Client: The target is a RidA family protein from Actinomycetes, possibly a single domain of it: MSVTLTNPAGMPTPIPLGLYKHVAVATGTRTVTLAGQVGWNSEGVLVSDTLGGQLVQSFRNVRTGLESVGATFDDLVRVTIYAARWSPDMTEEFDTAIADVRREMGWSPAPLALIGVDILYIPEIRVEVEATAVLP

The starting binder is a nanobody, numbered sequentially along its chain: QVQLVESGGALVQPGGSLRLSCAASGFTLYDAYVRWYRQAPGKEREWVAGMIPAYNYTSYEDSVKGRFTISRDDARNTVYLQMNSLKPEDTAVYYCNVFYEDIYWGQGTQVTVSS

Structure prediction before any mutation:
Amino acid sequence: MSVTLTNPAGMPTPIPLGLYKHVAVATGTRTVTLAGQVGWNSEGVLVSDTLGGQLVQSFRNVRTGLESVGATFDDLVRVTIYAARWSPDMTEEFDTAIADVRREMGWSPAPLALIGVDILYIPEIRVEVEATAVLP
Amino acid sequence: QVQLVESGGALVQPGGSLRLSCAASGFTLYDAYVRWYRQAPGKEREWVAGMIPAYNYTSYEDSVKGRFTISRDDARNTVYLQMNSLKPEDTAVYYCNVFYEDIYWGQGTQVTVSS
């Protein structure tokens, strides 16, 4: 196993549970990084105008990028999610999208940050996902 | 099995008060981010208030600040929403919601504020 995920004693409870763990330790010789992924599909169409729909598509794109080099979500060591004009009323939509990702693609609770931003590359983009993996 | 059960919804007059309860089973609310949402007829569901018990954190949507208070009873594994100075625009079905490895919703409890 190339990635070990832990919540060390003395760190806060990771909230929400099951989304992420605090620490990843990876042993491997190959670092896989992806360009930030947004809600565009393989034809360049923005698949939804909603944060949730774009988030699910962004993770499909992450999955495709990982698979191209023989990686899966289990190899992830870091995920960063940027959300345009984030506010507390979007939390349910975000959580629903993560649940949808989990059901469709599986979910590994790699260390994760969610960061609100003013704008992404164009205004219609609601989220962008960065991901890093390690392979043997 | 994770379950959330809301209760306490009722018909009240403007200016009145209600306390809603969200009782959880299958997990400990202390370790969750518990949220209250509401949905009025013909409108989208909207966030009302949230609590992270482990961080002693609470937050409120602007229109309810000062009128609504979220609290908890860890022994009963229950979160409350105390609603004071109720207005007709507070009329809605109120839901509690958590993400605990997956997203969970209660069935909702109806609050009606009218003369």

Where does it sit?

Consultant: Against a target loop spanning Thr13 to Gly18 and a helical face running from Pro88 to Arg102. All three of the binder's CDR loops take part, along with framework residues Tyr37, Trp47 and Trp105. The structures and outcomes we discuss are computed, not measured, and real binding may differ.

Client: The first round makes D31L and Y100S. Binder Asp31 in CDR1 grazes target Thr13, Ile15 and Leu17, while Tyr100 in CDR3 rests on Leu17. What happens?

Consultant: The pair is predicted to improve binding, and both edits stay. Leu31 packs against target Thr13 and Leu17, which Ser100 only brushes. Leucine probably suits this greasy loop better than a charged aspartate, though either edit could contribute.

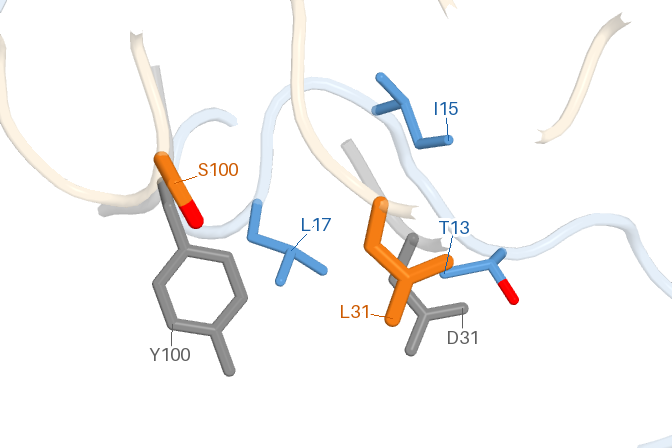
D31L and Y100S near target Thr13, Ile15 and Leu17, with old side chains gray, new ones orange and target residues blue. Throughout, dashed lines are the polar contacts of just the one model drawn; the text counts only contacts that most of the models share.

Client: What about Y30W with F99K? Binder Tyr30 has no lasting contact, and Phe99 in CDR3 lies against target Pro16 and Asp95.

Consultant: Computed binding goes down sharply, with no reliable placement of the binder, so we keep the round one design. Lysine could in principle pair with target Asp95, but probably cannot replace a ring's broad packing surface.

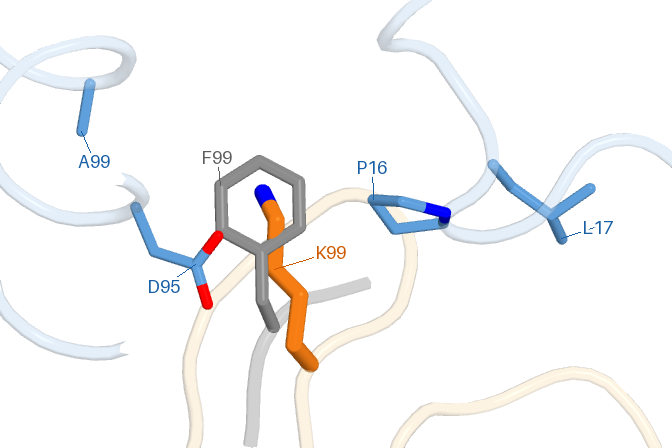
F99K beside target Pro16, Leu17, Asp95 and Ala99.

Client: And Y57D with I103S? Binder Tyr57 in CDR2 skims target Pro88, and Ile103 in CDR3 skims Glu92, Asp95, Thr96 and Ala99.

Consultant: This is a much poorer predicted binder, without a dependable pose. Such light contacts hardly explain the drop, although Asp57 may bring negative charge too near target Asp89.

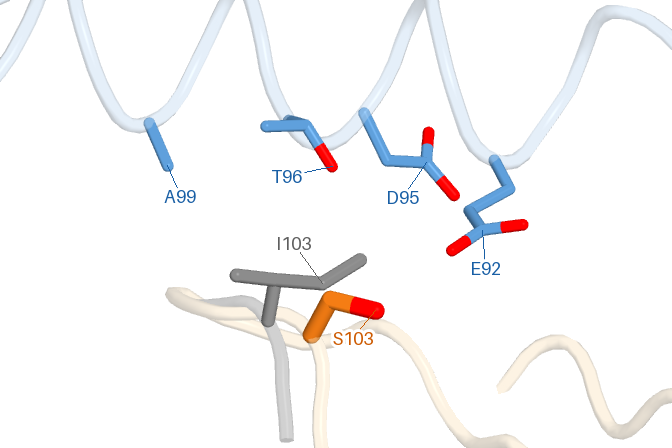
I103S with target Glu92, Asp95, Thr96 and Ala99.

Client: Round four makes I52V and E101D. Binder Ile52 in CDR2 touches target Ile15. Glu101 in CDR3 packs against target Leu17, and its backbone hydrogen-bonds to Leu17 and Arg102.

Consultant: The modelled interaction gets far weaker, and the binder's position becomes uncertain. Each edit keeps the chemistry but removes a carbon, so reach may matter at one or both positions.

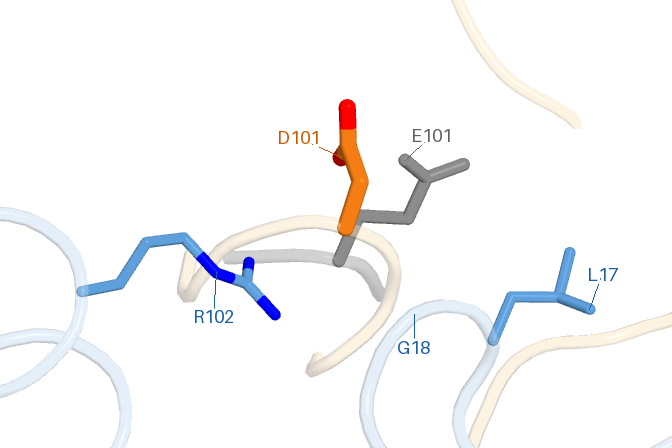
E101D near target Leu17, Gly18 and Arg102.

Client: How about R35K with E101N? Binder Glu101 has those same contacts. Arg35 hydrogen-bonds to target Thr91, leans on Glu92 and forms a salt bridge with Asp95.

Consultant: They are predicted to impair binding severely, leaving no trustworthy pose. Lysine keeps the charge but lacks arginine's flat, multiply bonding tip, and asparagine again shortens position 101. Either could be responsible.

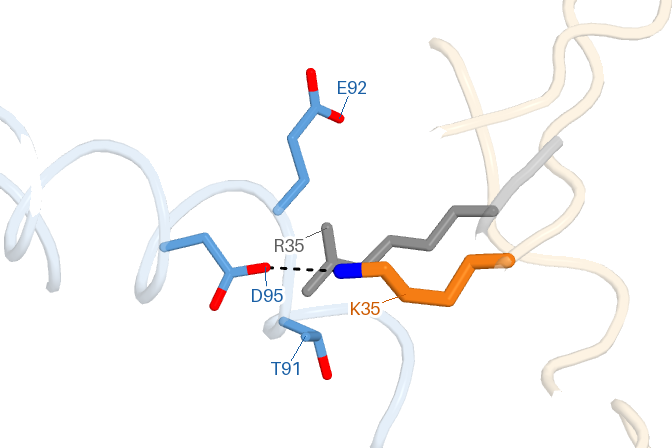
R35K facing target Thr91, Glu92 and Asp95.

Client: Next come L31D and Y33R. Binder Leu31 sits against target Thr13 and Leu17, while Tyr33 touches and hydrogen-bonds to Thr91.

Consultant: Computed binding is about unchanged, and the round one design remains the best so far. Arg33 contacts target Pro16 and Thr91 and makes a salt bridge with Asp95. However, Asp31 only grazes the loop, and binder Glu101 loses its backbone bond to target Leu17. Gains and losses may cancel.

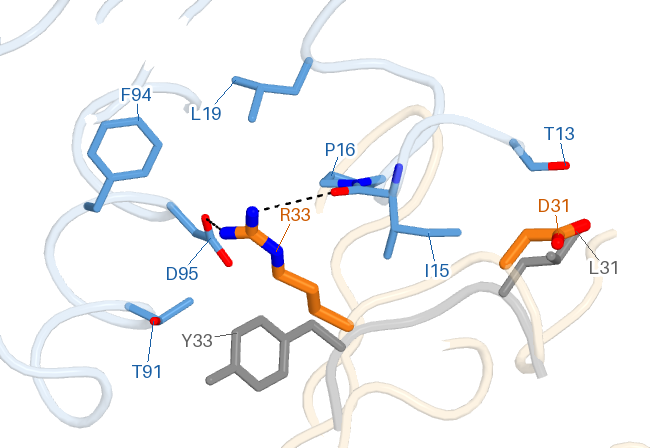
Y33R and L31D among target Thr13, Ile15, Pro16, Thr91 and Asp95.

Client: What do L31G, S100I and I103P do? Binder Leu31 covers target Thr13 and Leu17, Ser100 brushes Leu17, and Ile103 lightly meets the helix.

Consultant: Together they are predicted to diminish binding greatly, and no convincing complex emerges. Glycine removes a packing side chain, while proline and a branched isoleucine may distort CDR3.

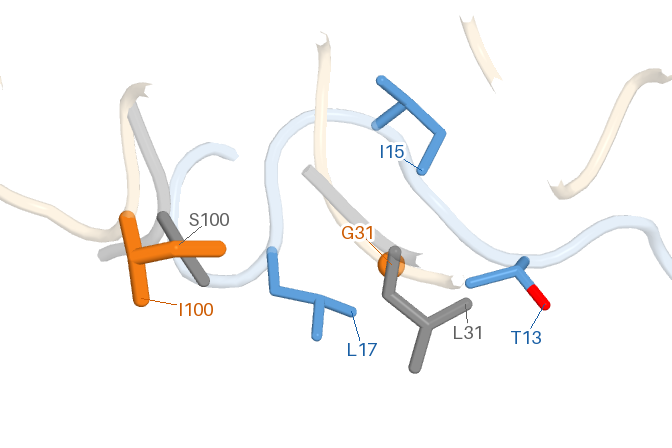
L31G and S100I beside target Thr13, Ile15 and Leu17.

Client: Round eight changes CDR1 with Y30W, A32G and Y33N. Binder Tyr30 and Ala32 make no consistent contact, and Tyr33 packs and hydrogen-bonds at target Thr91.

Consultant: The modelled interaction gets far stronger, and all three edits carry forward. The binder shifts: Trp30 meets target Ile15, Gly32 grazes Ile15 and Pro16, and Asn33 rests on Pro16 while hydrogen-bonding to Asp95. Binder Leu31 gains a backbone-to-backbone bond with target Leu17. Smaller residues at 32 and 33 may let CDR1 settle closer, though no edit is isolated. Since Trp30 is tolerated here, Lys99 looks the likelier problem in round two.

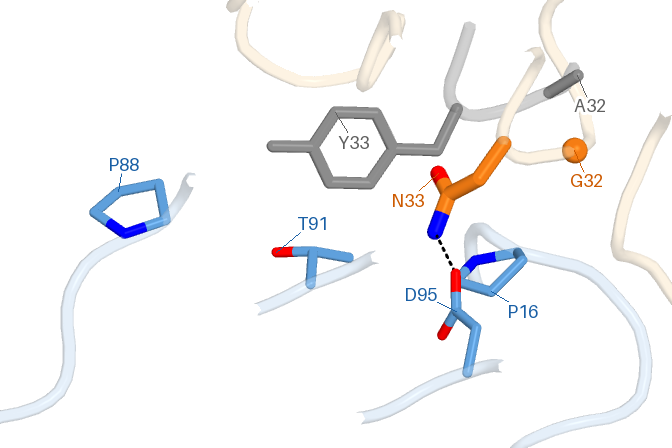
Y33N and A32G with target Pro16, Pro88, Thr91 and Asp95.

Client: From that design, what about I52T and F99G? Binder Ile52 now meets target Pro88 and Thr91, and Phe99 touches Pro16, Asp95, Ile98, Ala99 and Arg102.

Consultant: Computed binding goes down steeply, with no settled pose. The binder's Phe99 spans the target's loop and helix, so glycine probably leaves a hole between them. Thr52 also gives up nonpolar surface.

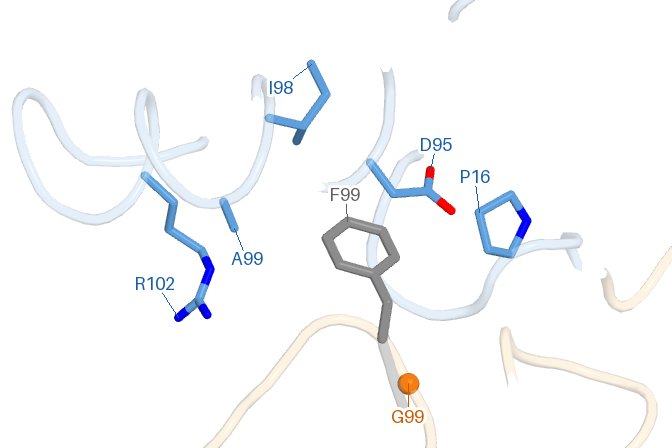
F99G amid target Pro16, Asp95, Ile98, Ala99 and Arg102.

Client: And R35M with F99Y? Binder Arg35 lies against target Glu92 and Asp95, with a salt bridge to the latter, while Phe99 spans loop and helix.

Consultant: The result is a far poorer predicted binder that cannot be placed reliably. Methionine cannot form the salt bridge, and tyrosine's hydroxyl may not fit the space around position 99.

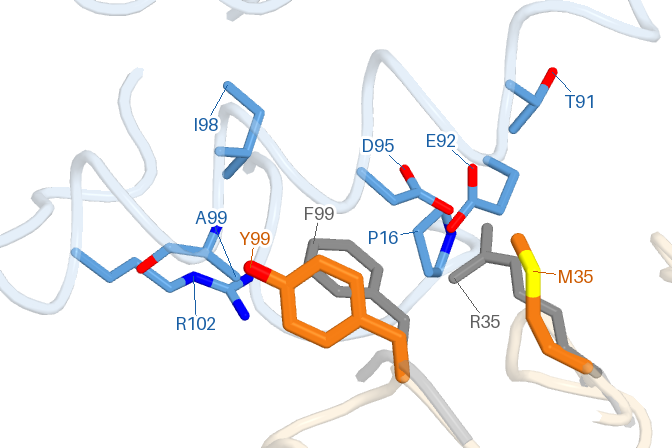
F99Y and R35M, overlaid on the earlier design's pose, near target Pro16, Glu92, Asp95 and Ile98.

Client: Round eleven combines Y57L, S59D and F99Y. Binder Tyr57 rests on target Pro88, Ser59 on Asp89, and Phe99 between loop and helix.

Consultant: These are predicted to impair binding heavily, again without a credible pose. Asp59 could be repelled by target Asp89, and Leu57 loses a ring against proline. Tyr99 is common to this drop and the previous one, which is suggestive but not proof.

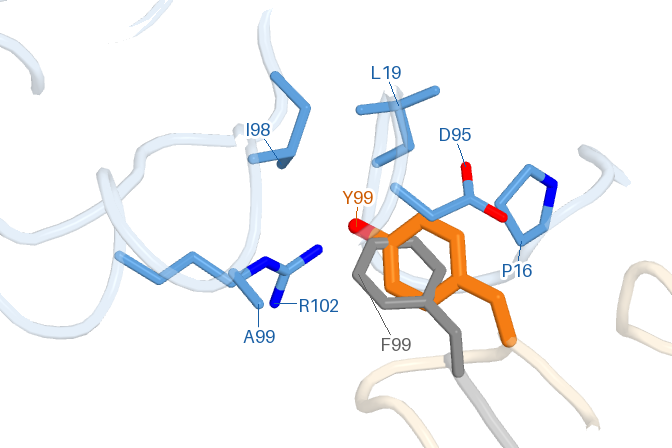
F99Y near target Pro16, Asp95, Ile98, Ala99 and Arg102.

Client: What of I52V with Y57Q? Binder Ile52 contacts target Pro88 and Thr91, and Tyr57 contacts Pro88.

Consultant: The modelled interaction gets much weaker, although a pose survives. Val52 only just reaches target Thr91, while Gln57 still meets Pro88. Thinner packing at this end of the helix is a plausible cause.

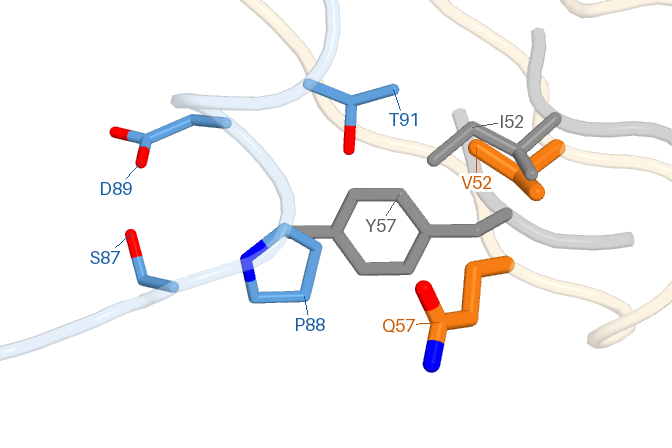
Y57Q and I52V by target Pro88, Asp89 and Thr91.

Client: Then Y57L with I103A? Binder Tyr57 lies on target Pro88, and Ile103 on Ala99.

Consultant: Computed binding goes down a long way, and the placement is unreliable. Both edits trim packing surface along the helix. Leucine is hydrophobic, but may be a poor substitute for a flat ring against proline.

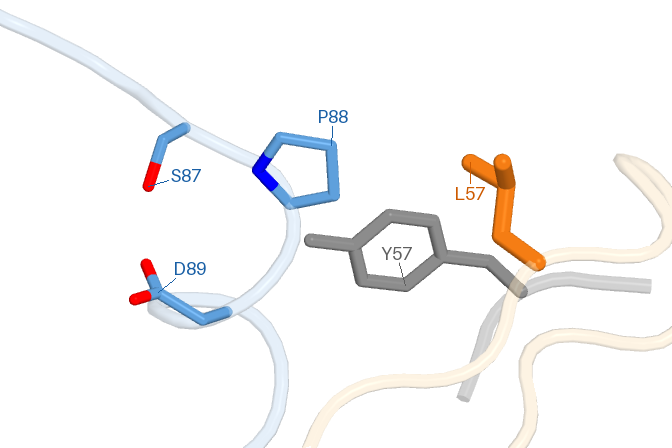
Y57L beside target Ser87, Pro88 and Asp89.

Client: Round fourteen makes R35F and Y55W. Binder Arg35 packs against target Glu92 and Asp95 and pairs with Asp95's charge. Tyr55 in CDR2 has no persistent contact in this pose.

Consultant: They are predicted to boost binding, giving a new best design so far. Phe35 lies across target Thr91, Glu92 and Asp95. Trp55 makes no regular contact, and binder Trp30 loses touch with target Ile15. Phe35 is the likelier contributor, though it is not tested alone. Acidic side chains have carbon stems that a ring can cover, and binder Asn33 still offers target Asp95 a hydrogen bond.

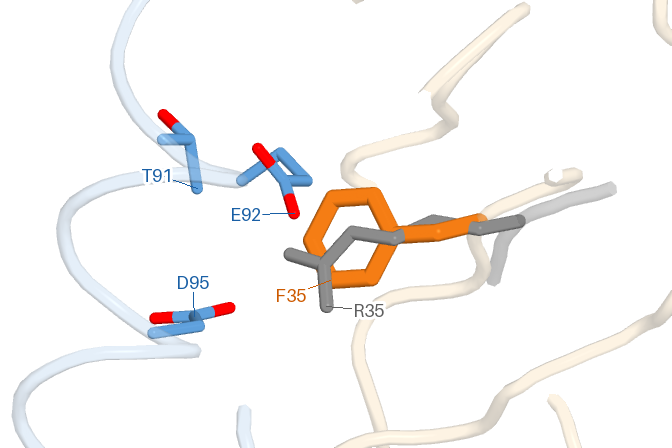
R35F facing target Thr91, Glu92 and Asp95.

Client: Building on that, what about F35L and Y57K? Binder Phe35 covers target Thr91, Glu92 and Asp95. Tyr57 rests on Pro88 and now hydrogen-bonds to Asp89.

Consultant: This is a much poorer predicted binder, with no clear pose. Both rings are gone, and any attraction between Lys57 and target Asp89 apparently fails to compensate.

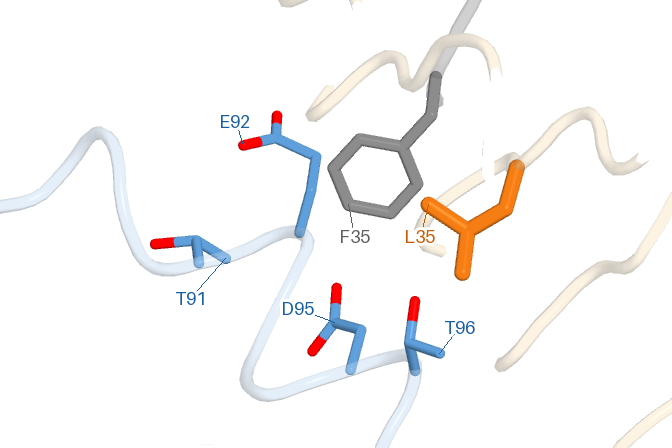
F35L near target Thr91, Glu92, Asp95 and Thr96.

Client: And N33G, Y57Q and S100W? Binder Asn33 meets target Pro16 and bonds to Asp95, Tyr57 engages Pro88 and Asp89, and Ser100's backbone bonds to Arg102.

Consultant: They are predicted to diminish binding sharply, leaving the pose in doubt. Glycine cannot supply the side-chain bond to target Asp95, glutamine lacks the ring, and tryptophan may crowd CDR3. Their shares cannot be separated.

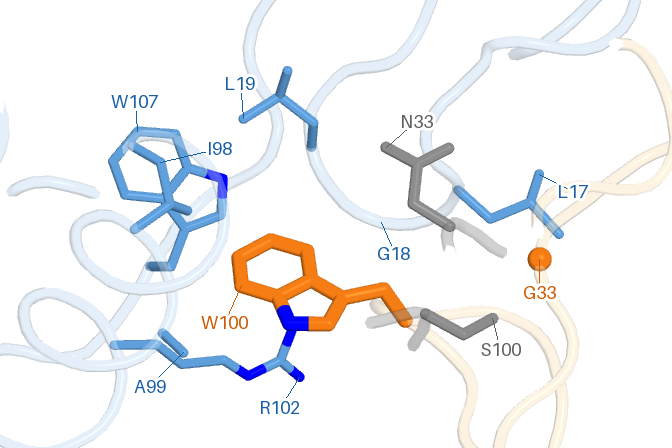
S100W and N33G with target Leu17, Gly18, Ile98, Ala99 and Arg102.

Client: How do L31Y and N33S fare? Binder Leu31 packs against target Ile15 and Leu17, with a backbone bond to Leu17. Asn33 links Pro16 and Asp95.

Consultant: The modelled interaction gets far weaker, and no dependable pose remains. Tyrosine may be too bulky against the loop, or serine too short to reach target Asp95.

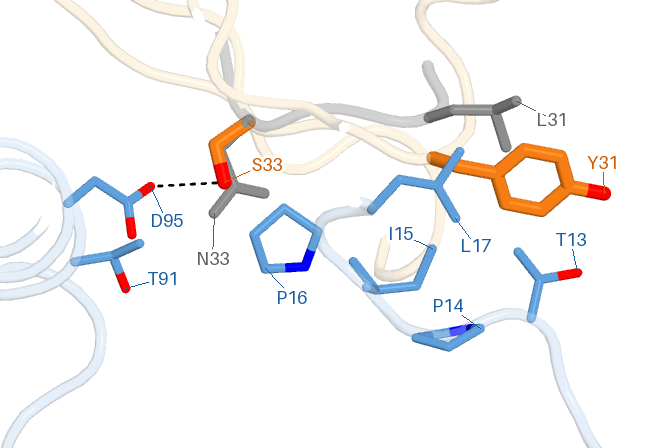
L31Y and N33S among target Ile15, Pro16, Leu17 and Asp95.

Client: What about F35A, I52K and I103F? Binder Phe35 covers target Thr91, Glu92 and Asp95, Ile52 touches Thr91, and Ile103 touches Ala99.

Consultant: Computed binding goes down greatly, though the binder still finds a pose. Lys52 reaches target Pro88 and Thr91, and Phe103 spreads over Asp95, Thr96 and Ala99. But Ala35 makes no lasting contact, and binder Asn33 leaves target Pro16. Extra contact at the edges seemingly cannot offset a gap in the middle.

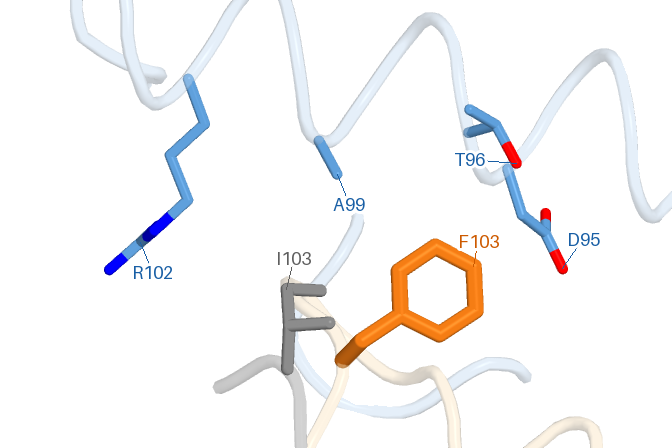
I103F beside target Asp95, Thr96, Ala99 and Arg102.

Client: Which design is best overall?

Consultant: The one from round fourteen, carrying Y30W, D31L, A32G, Y33N, R35F, Y55W and Y100S. It is a far better predicted binder than the start, with a confidently modelled interface.

Its sequence is: QVQLVESGGALVQPGGSLRLSCAASGFTLWLGNVFWYRQAPGKEREWVAGMIPAWNYTSYEDSVKGRFTISRDDARNTVYLQMNSLKPEDTAVYYCNVFSEDIYWGQGTQVTVSS

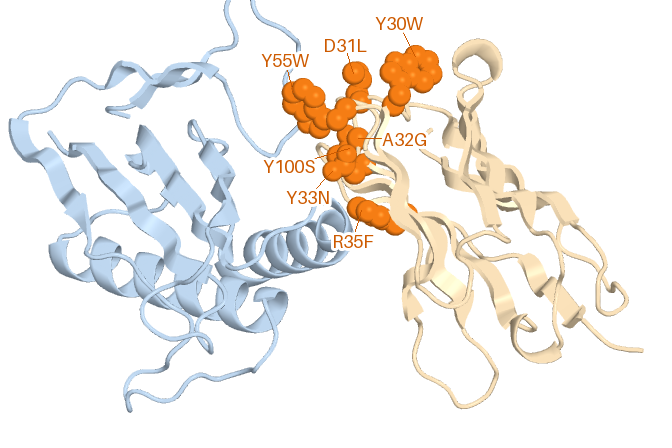
The whole final complex, with the target pale blue, the binder pale orange and side chains that differ from the start as orange spheres.

Client: So what does this target want from a binder?

Consultant: The predictions favor holding its loop and helix together, though edits always come in groups, so each preference is an inference. At the loop, they favor binder Leu31 against target Ile15 and Leu17, with backbone bonds from binder positions 31 and 101 to Leu17. Between loop and helix, they favor a plain phenyl ring at binder 99 and a compact hydrogen-bonding Asn33, next to Gly32, reaching target Asp95.

Along the helix, they favor broad packing: binder Phe35 over target Thr91, Glu92 and Asp95, Tyr57 on Pro88 and Asp89, and isoleucines at 52 and 103 against Thr91 and Ala99. The binder's framework Tyr37 adds hydrogen bonds to target Glu92 and Thr96, and its small Ser100 bonds through the backbone to target Arg102.

The changes to avoid, by these predictions, are replacing binder Phe99 or Tyr57, putting a small or aliphatic residue at 35, shortening Ile52, Glu101 or Ile103, and placing acids near target Asp89. The helix is acidic, but the predictions favor a close fit against it over simply adding positive charge.